Antibody variants against a Burkholderia LysR family transcriptional regulator

The target is a LysR family transcriptional regulator from Burkholderia, or possibly one domain of it: MNLLEAMRVFVAVVEHGGLSGAASELKLDEAQVSDRIDCLERYLGCRLLQCRVHDVACTDAGVAFHVCCRRTLSAVEQAIDSAGAQAPDAHDTAHCTDFPPPGAARASSQRLSP

The starting antibody Fv, numbered sequentially along each chain, is: VH: QVQLQESGPGLVKPSETLSLTCTVSGFISRYDGFHWVRQAPGKGLEWLGVISIFGETDYNTPFTSRLTISVDTSKNQFSLKLSSVTAADTAVYYCARSLGRALDHWGQGTLVTVSS VL: EIVLTQSPDFQSVTPKEKVTITCRASQSVRKNLHWYQQKPDQSPKLLIKHASTLQSGIPSRFSGSGSGTDFTLTINSLEAEDAATYYCQQSYSTPWTFGQGTKLEIK

All structures and changes in binding described here are computational predictions rather than measurements.

The first candidate mutates heavy-chain tyrosine 31 to phenylalanine and arginine 101 to serine. Tyr31 rests against target Leu19, Ser34, Leu49, Cys51 and Val56, while Arg101 hydrogen-bonds to the backbone of target His54. With both mutations, the antibody is predicted to bind about as well as before. Phe31 exchanges Leu49 for target Ile37, and Ser101 only grazes target Ser20. Both changes may be tolerated, or their effects may cancel. The starting design remains the parent sequence.

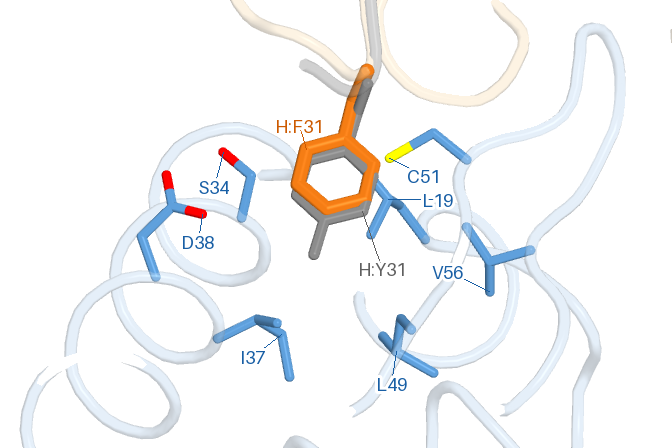
Heavy-chain tyrosine 31 to phenylalanine near target Leu19, Ile37 and Leu49, with the old side chain gray, the new one orange and target residues blue. These views use one predicted model apiece and draw its polar contacts as dashes; only those that persist from model to model count as bonds in the text.

The second candidate changes heavy-chain aspartate 58 to threonine. Asp58 lies against target His54 and hydrogen-bonds to it. In this variant, modelled binding is far weaker than in the parent sequence. No reliable bound arrangement emerges, which suggests that threonine cannot replace the carboxylate as a partner for the histidine.

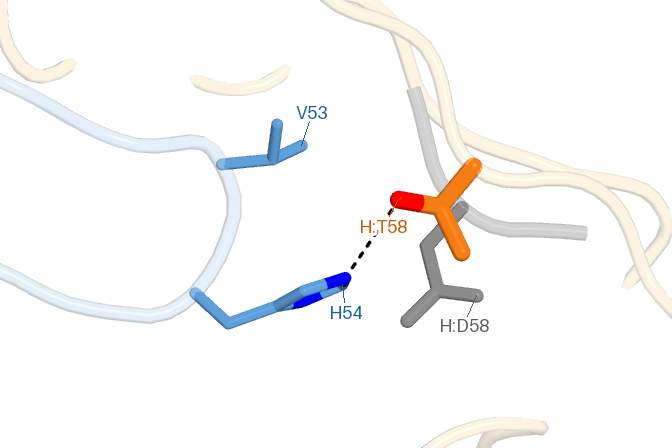
Heavy-chain aspartate 58 to threonine, beside target Val53 and His54.

Next comes heavy-chain glycine 100 to arginine, at a position that just brushes target Ser20 and Glu30. The prediction is a large regression from the parent sequence. The antibody cannot be placed with confidence. Although arginine could in principle pair with Glu30, the loop probably needs the small size or backbone freedom of glycine.

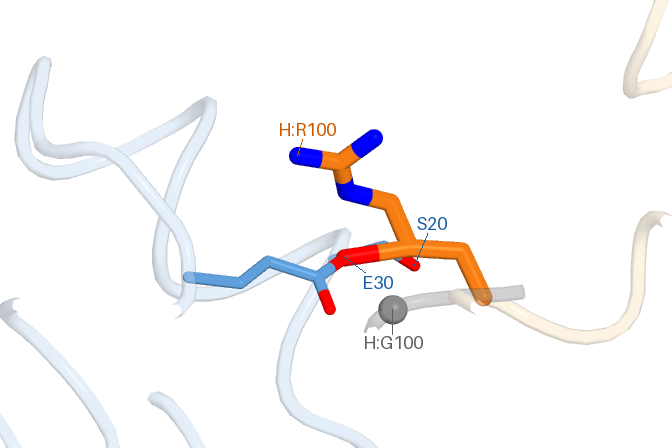
Heavy-chain glycine 100 to arginine, beside target Ser20 and Glu30.

Heavy-chain arginine 101 to phenylalanine replaces the side chain that bonds to the backbone of target His54. The antibody is expected to bind far worse, and its position becomes uncertain. The serine candidate also lost this bond without an overall penalty, so the bulky, nonpolar ring is the likelier cause.

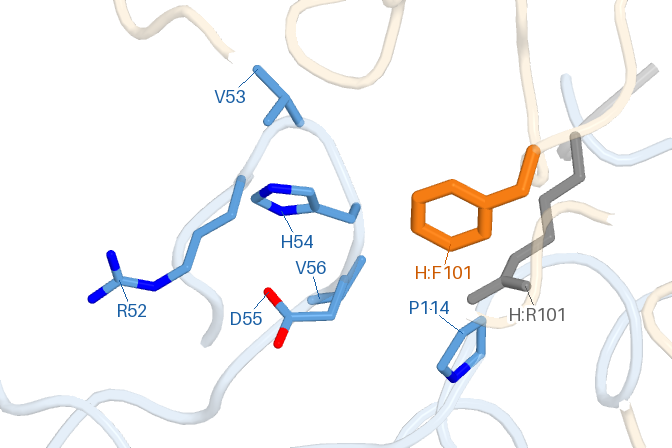
Heavy-chain arginine 101 to phenylalanine, with target residues including His54, Asp55 and Val56.

Another candidate combines heavy-chain leucine 99 to phenylalanine with glycine 100 to phenylalanine. Leu99 sits against target Leu19, Glu30 and Ala31, and Gly100 skims target Ser20 and Glu30. Computed binding is far weaker than in the parent sequence, with no dependable structure for the complex. Two adjacent rings may crowd the third heavy-chain loop, though their effects cannot be separated.

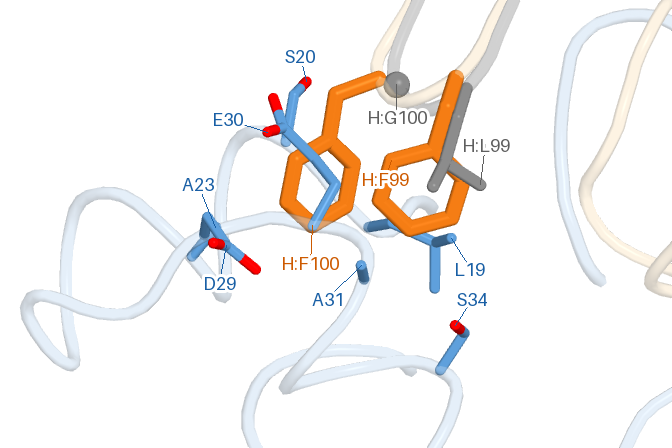
Heavy-chain leucine 99 and glycine 100, each to phenylalanine, laid onto the parent pose near target Leu19, Ser20, Glu30 and Ala31.

Heavy-chain tyrosine 31 to tryptophan alters the ring that meets target Leu19, Ser34, Leu49, Cys51 and Val56. The result is a predicted improvement on the parent sequence. Trp31 trades Leu49 for target Ile37, as phenylalanine did, and also hydrogen-bonds to target Asp38. The indole probably suits this largely nonpolar patch because it combines a broad face with a donor for the nearby carboxylate. This candidate becomes the parent sequence.

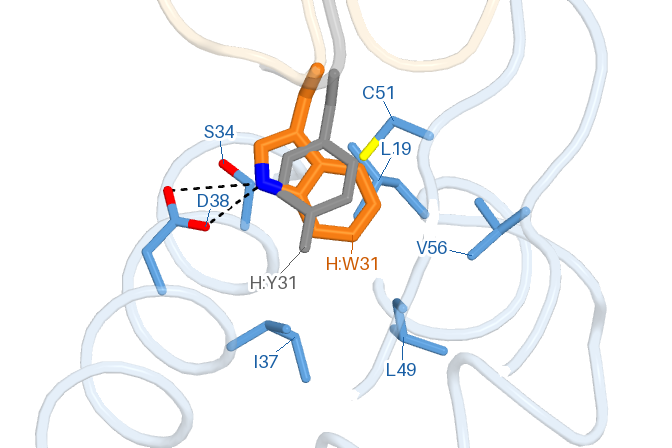
Heavy-chain tyrosine 31 to tryptophan, among target Leu19, Ser34, Ile37, Asp38, Leu49, Cys51 and Val56.

The next candidate pairs heavy-chain arginine 30 to asparagine with light-chain histidine 50 to lysine. Arg30 forms salt bridges with target Asp38 and Glu41, bonds to the backbone of target Leu49, and touches target Cys51 and the like-charged Arg47. His50 contacts target Ser20 and hydrogen-bonds to target Glu30. The antibody is predicted to bind far worse and finds no well-defined placement. Asparagine is short and uncharged, so lost salt bridges are a plausible cause, but the lysine may also contribute.

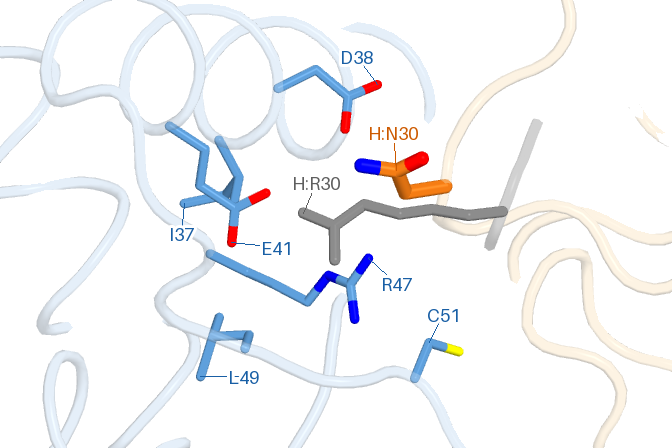
Heavy-chain arginine 30 to asparagine, near target Asp38, Glu41, Arg47 and Leu49.

Heavy-chain leucine 99 to asparagine puts a polar amide where leucine meets target Leu19, Glu30 and Ala31. In this variant, modelled binding is weaker than in the parent sequence. Asn99 touches Leu19 and bonds to its backbone, but the antibody shifts. Heavy-chain Phe27 now reaches target Ala31 and Ser34, and Trp31 reaches target Leu49. Meanwhile, heavy-chain Arg30 and Trp31 lose their respective hydrogen bonds to target Leu49 and Asp38, and heavy-chain Glu56 leaves target Arg52. The new contacts apparently fail to repay these losses.

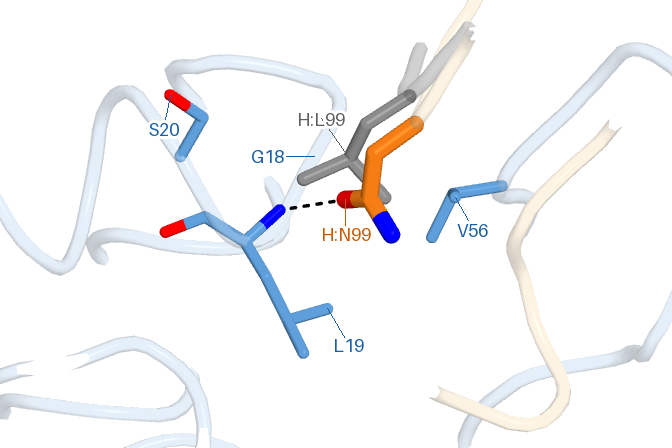
Heavy-chain leucine 99 to asparagine near target Gly18, Leu19, Ser20 and Val56, with the parent antibody laid onto the new pose.

Heavy-chain serine 52 to phenylalanine is then tried with heavy-chain glycine 100 to serine. Ser52 has only glancing contact with target Val53, as does Gly100 with target Leu19, Ser20 and Glu30. The pair gives a large computed regression. No trustworthy complex is obtained; either position may lack room for a larger residue.

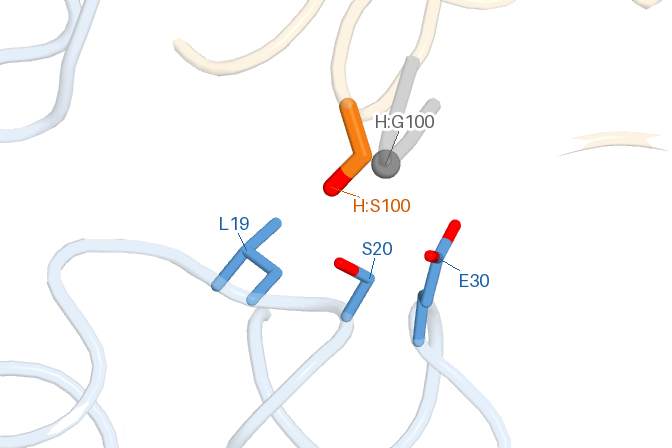
Heavy-chain glycine 100 to serine, beside target Leu19, Ser20 and Glu30.

Heavy-chain arginine 101 to aspartate reverses the charge of a residue that, in the current parent sequence, leans on target His54 and bonds to its backbone. The antibody is expected to bind better. Asp101 hydrogen-bonds to target Ser20, and light-chain His50 switches its hydrogen bond from target Glu30 to that same serine. These bonds seem to outweigh both the closeness of Asp101 to the like-charged Glu30 and a lost salt bridge between light-chain Lys49 and target Asp29. Asp101 is carried forward with Trp31.

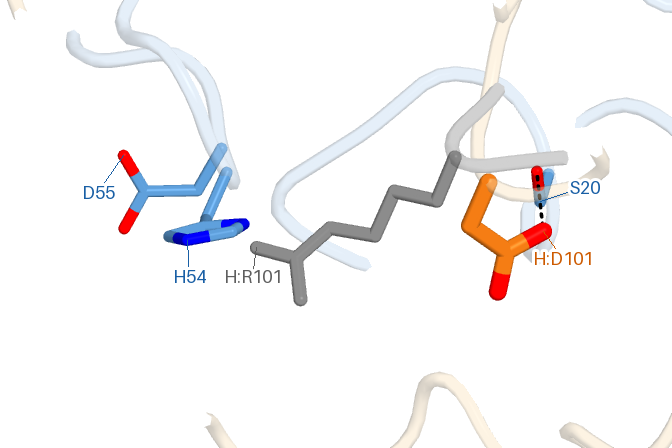
Heavy-chain arginine 101 to aspartate, with target Ser20, His54 and Asp55.

Heavy-chain leucine 99 to isoleucine moves the branch point of the side chain lying against target Leu19, Glu30 and Ala31. Predicted binding is far weaker than in the parent sequence. Ile99 touches the same three residues, and light-chain His50 regains its bond to Glu30, so the contacts do not explain the loss. Branching closer to the backbone might strain the loop.

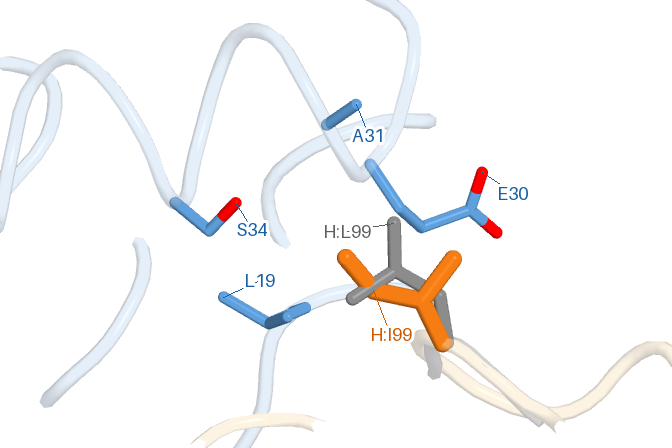
Heavy-chain leucine 99 to isoleucine, near target Leu19, Glu30, Ala31 and Ser34.

A further candidate mutates heavy-chain arginine 30 to leucine and aspartate 58 to histidine. The main partners of Arg30 are target Asp38 and Glu41, while Asp58 bonds to target His54. The prediction is a large regression, and the bound geometry is left unresolved. Each mutation removes a charged group from its polar partners, and either could be responsible.

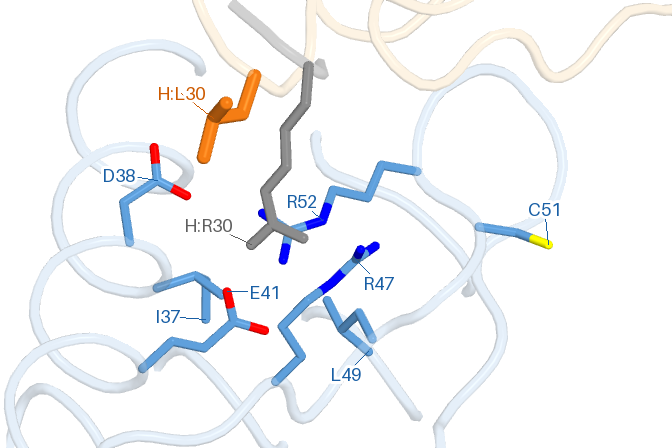
Heavy-chain arginine 30 to leucine, near target Asp38, Glu41, Arg47 and Cys51.

Heavy-chain serine 52 to asparagine is next combined with light-chain threonine 94 to glycine. The old residues lightly touch target Val53 and His54, respectively. With this pair, the antibody is predicted to bind better. Asn52 grazes target Cys51, Arg52 and Val53, and Gly94 makes no lasting contact. Heavy-chain Trp31 settles against target Asp38, while heavy-chain Glu56 loosens from Arg52 and Val53. A subtle adjustment of the loops is possible, but the contacts give no clear reason and neither mutation can be credited alone. Both enter the parent sequence.

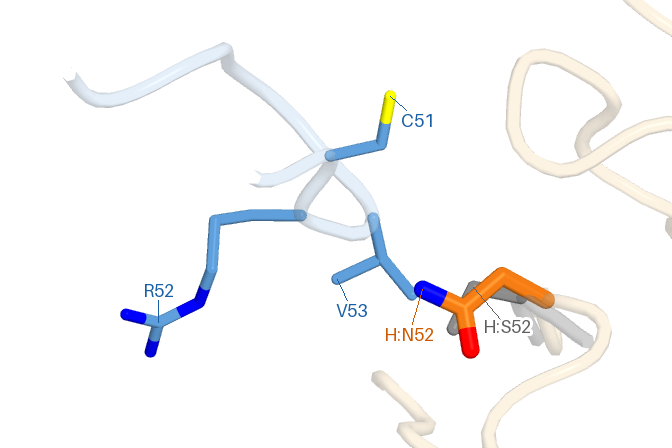
Heavy-chain serine 52 to asparagine, beside target Cys51, Arg52 and Val53.

Heavy-chain asparagine 52 to aspartate adds a charge, with little change in shape, to the residue skirting target Cys51, Arg52 and Val53. In this variant, computed binding is far weaker than in the parent sequence. Asp52 presses against Val53 and forms no salt bridge with Arg52. An unpaired charge beside a nonpolar side chain may be costly.

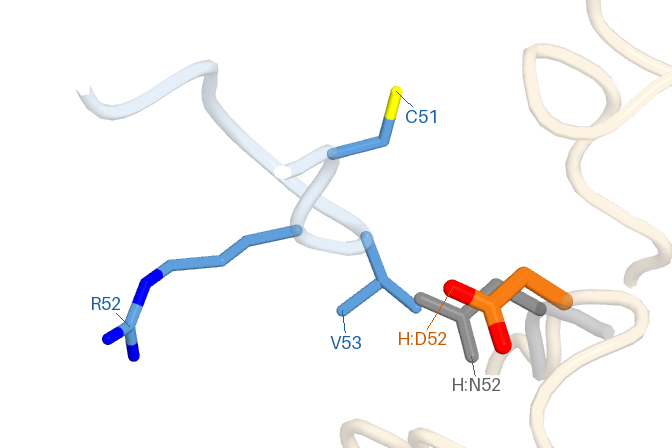
Heavy-chain asparagine 52 to aspartate, beside target Cys51, Arg52 and Val53.

Heavy-chain glycine 33 to leucine adds a side chain at a position with no consistent target contact. Predicted binding is essentially unchanged. Leu33 reaches target Val53, but this seems to add little, perhaps because heavy-chain Val50 already contacts that residue. The parent sequence keeps its glycine.

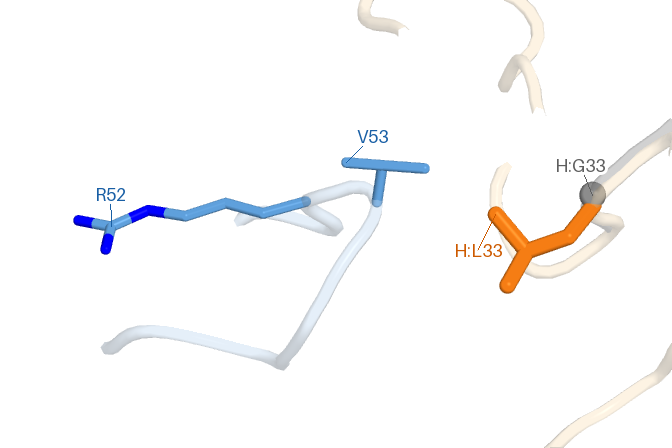
Heavy-chain glycine 33 to leucine, near target Arg52 and Val53.

Heavy-chain glutamate 56 to methionine is tried with light-chain lysine 49 to histidine. Glu56 now only brushes target Cys51, Arg52 and Val53, whereas the framework residue Lys49 forms a salt bridge with target Glu30. The antibody is expected to bind worse. Met56 lies against Arg52, but His49 scarcely reaches Glu30. The lost salt bridge may outweigh the added contact, although neither mutation is tested alone.

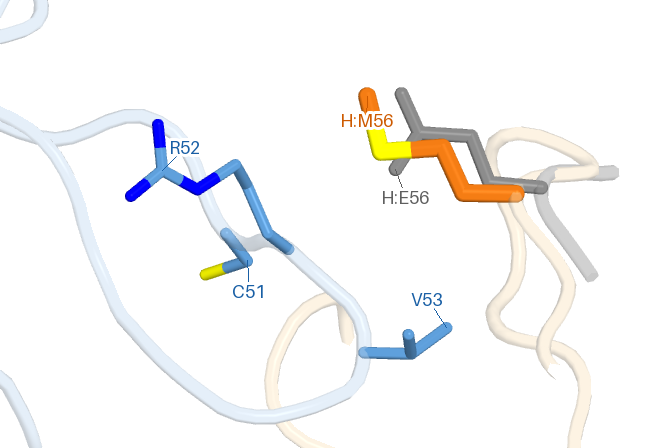
Heavy-chain glutamate 56 to methionine, beside target Cys51, Arg52 and Val53.

The best design overall carries heavy-chain Trp31, Asn52 and Asp101 with light-chain Gly94. Its interface is modelled with confidence, and it is predicted to bind far better than the starting antibody. Its sequence is: VH: QVQLQESGPGLVKPSETLSLTCTVSGFISRWDGFHWVRQAPGKGLEWLGVINIFGETDYNTPFTSRLTISVDTSKNQFSLKLSSVTAADTAVYYCARSLGDALDHWGQGTLVTVSS VL: EIVLTQSPDFQSVTPKEKVTITCRASQSVRKNLHWYQQKPDQSPKLLIKHASTLQSGIPSRFSGSGSGTDFTLTINSLEAEDAATYYCQQSYSGPWTFGQGTKLEIK

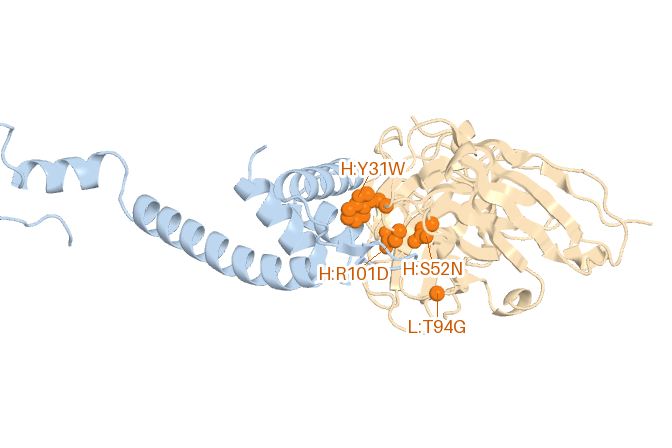
The final complex, with the target pale blue, the antibody pale orange and the side chains that differ from the start as orange spheres.

Against this target, the predictions favor an interface carried mainly by the heavy chain. Position 30 suits a long, positive side chain that reaches Asp38 and Glu41 on a target helix. Position 31 suits tryptophan, which covers target Leu19, Ile37, Cys51 and Val56 while bonding to Asp38. Heavy-chain Asp58 holds target His54, assisted by heavy-chain Trp47 and light-chain Trp96, and heavy-chain Val50 meets target Val53. In the third heavy-chain loop, the favored residues are leucine at 99 against target Leu19, Glu30 and Ala31, glycine at 100, and a short hydrogen-bond acceptor at 101 for target Ser20. Light-chain His50 also touches Ser20, and light-chain Lys49 supplies a positive charge for Glu30. Neutral heavy-chain Asn52 and light-chain Gly94 are favored as a pair.

The predictions disfavor a negative charge at heavy-chain position 52, threonine at 58, bulk at 100, phenylalanine at 101 and even a conservative replacement of Leu99. Every candidate that gives up heavy-chain Arg30 or light-chain Lys49 is also predicted to bind worse, always alongside a second mutation, so keeping their salt bridges is the safer choice.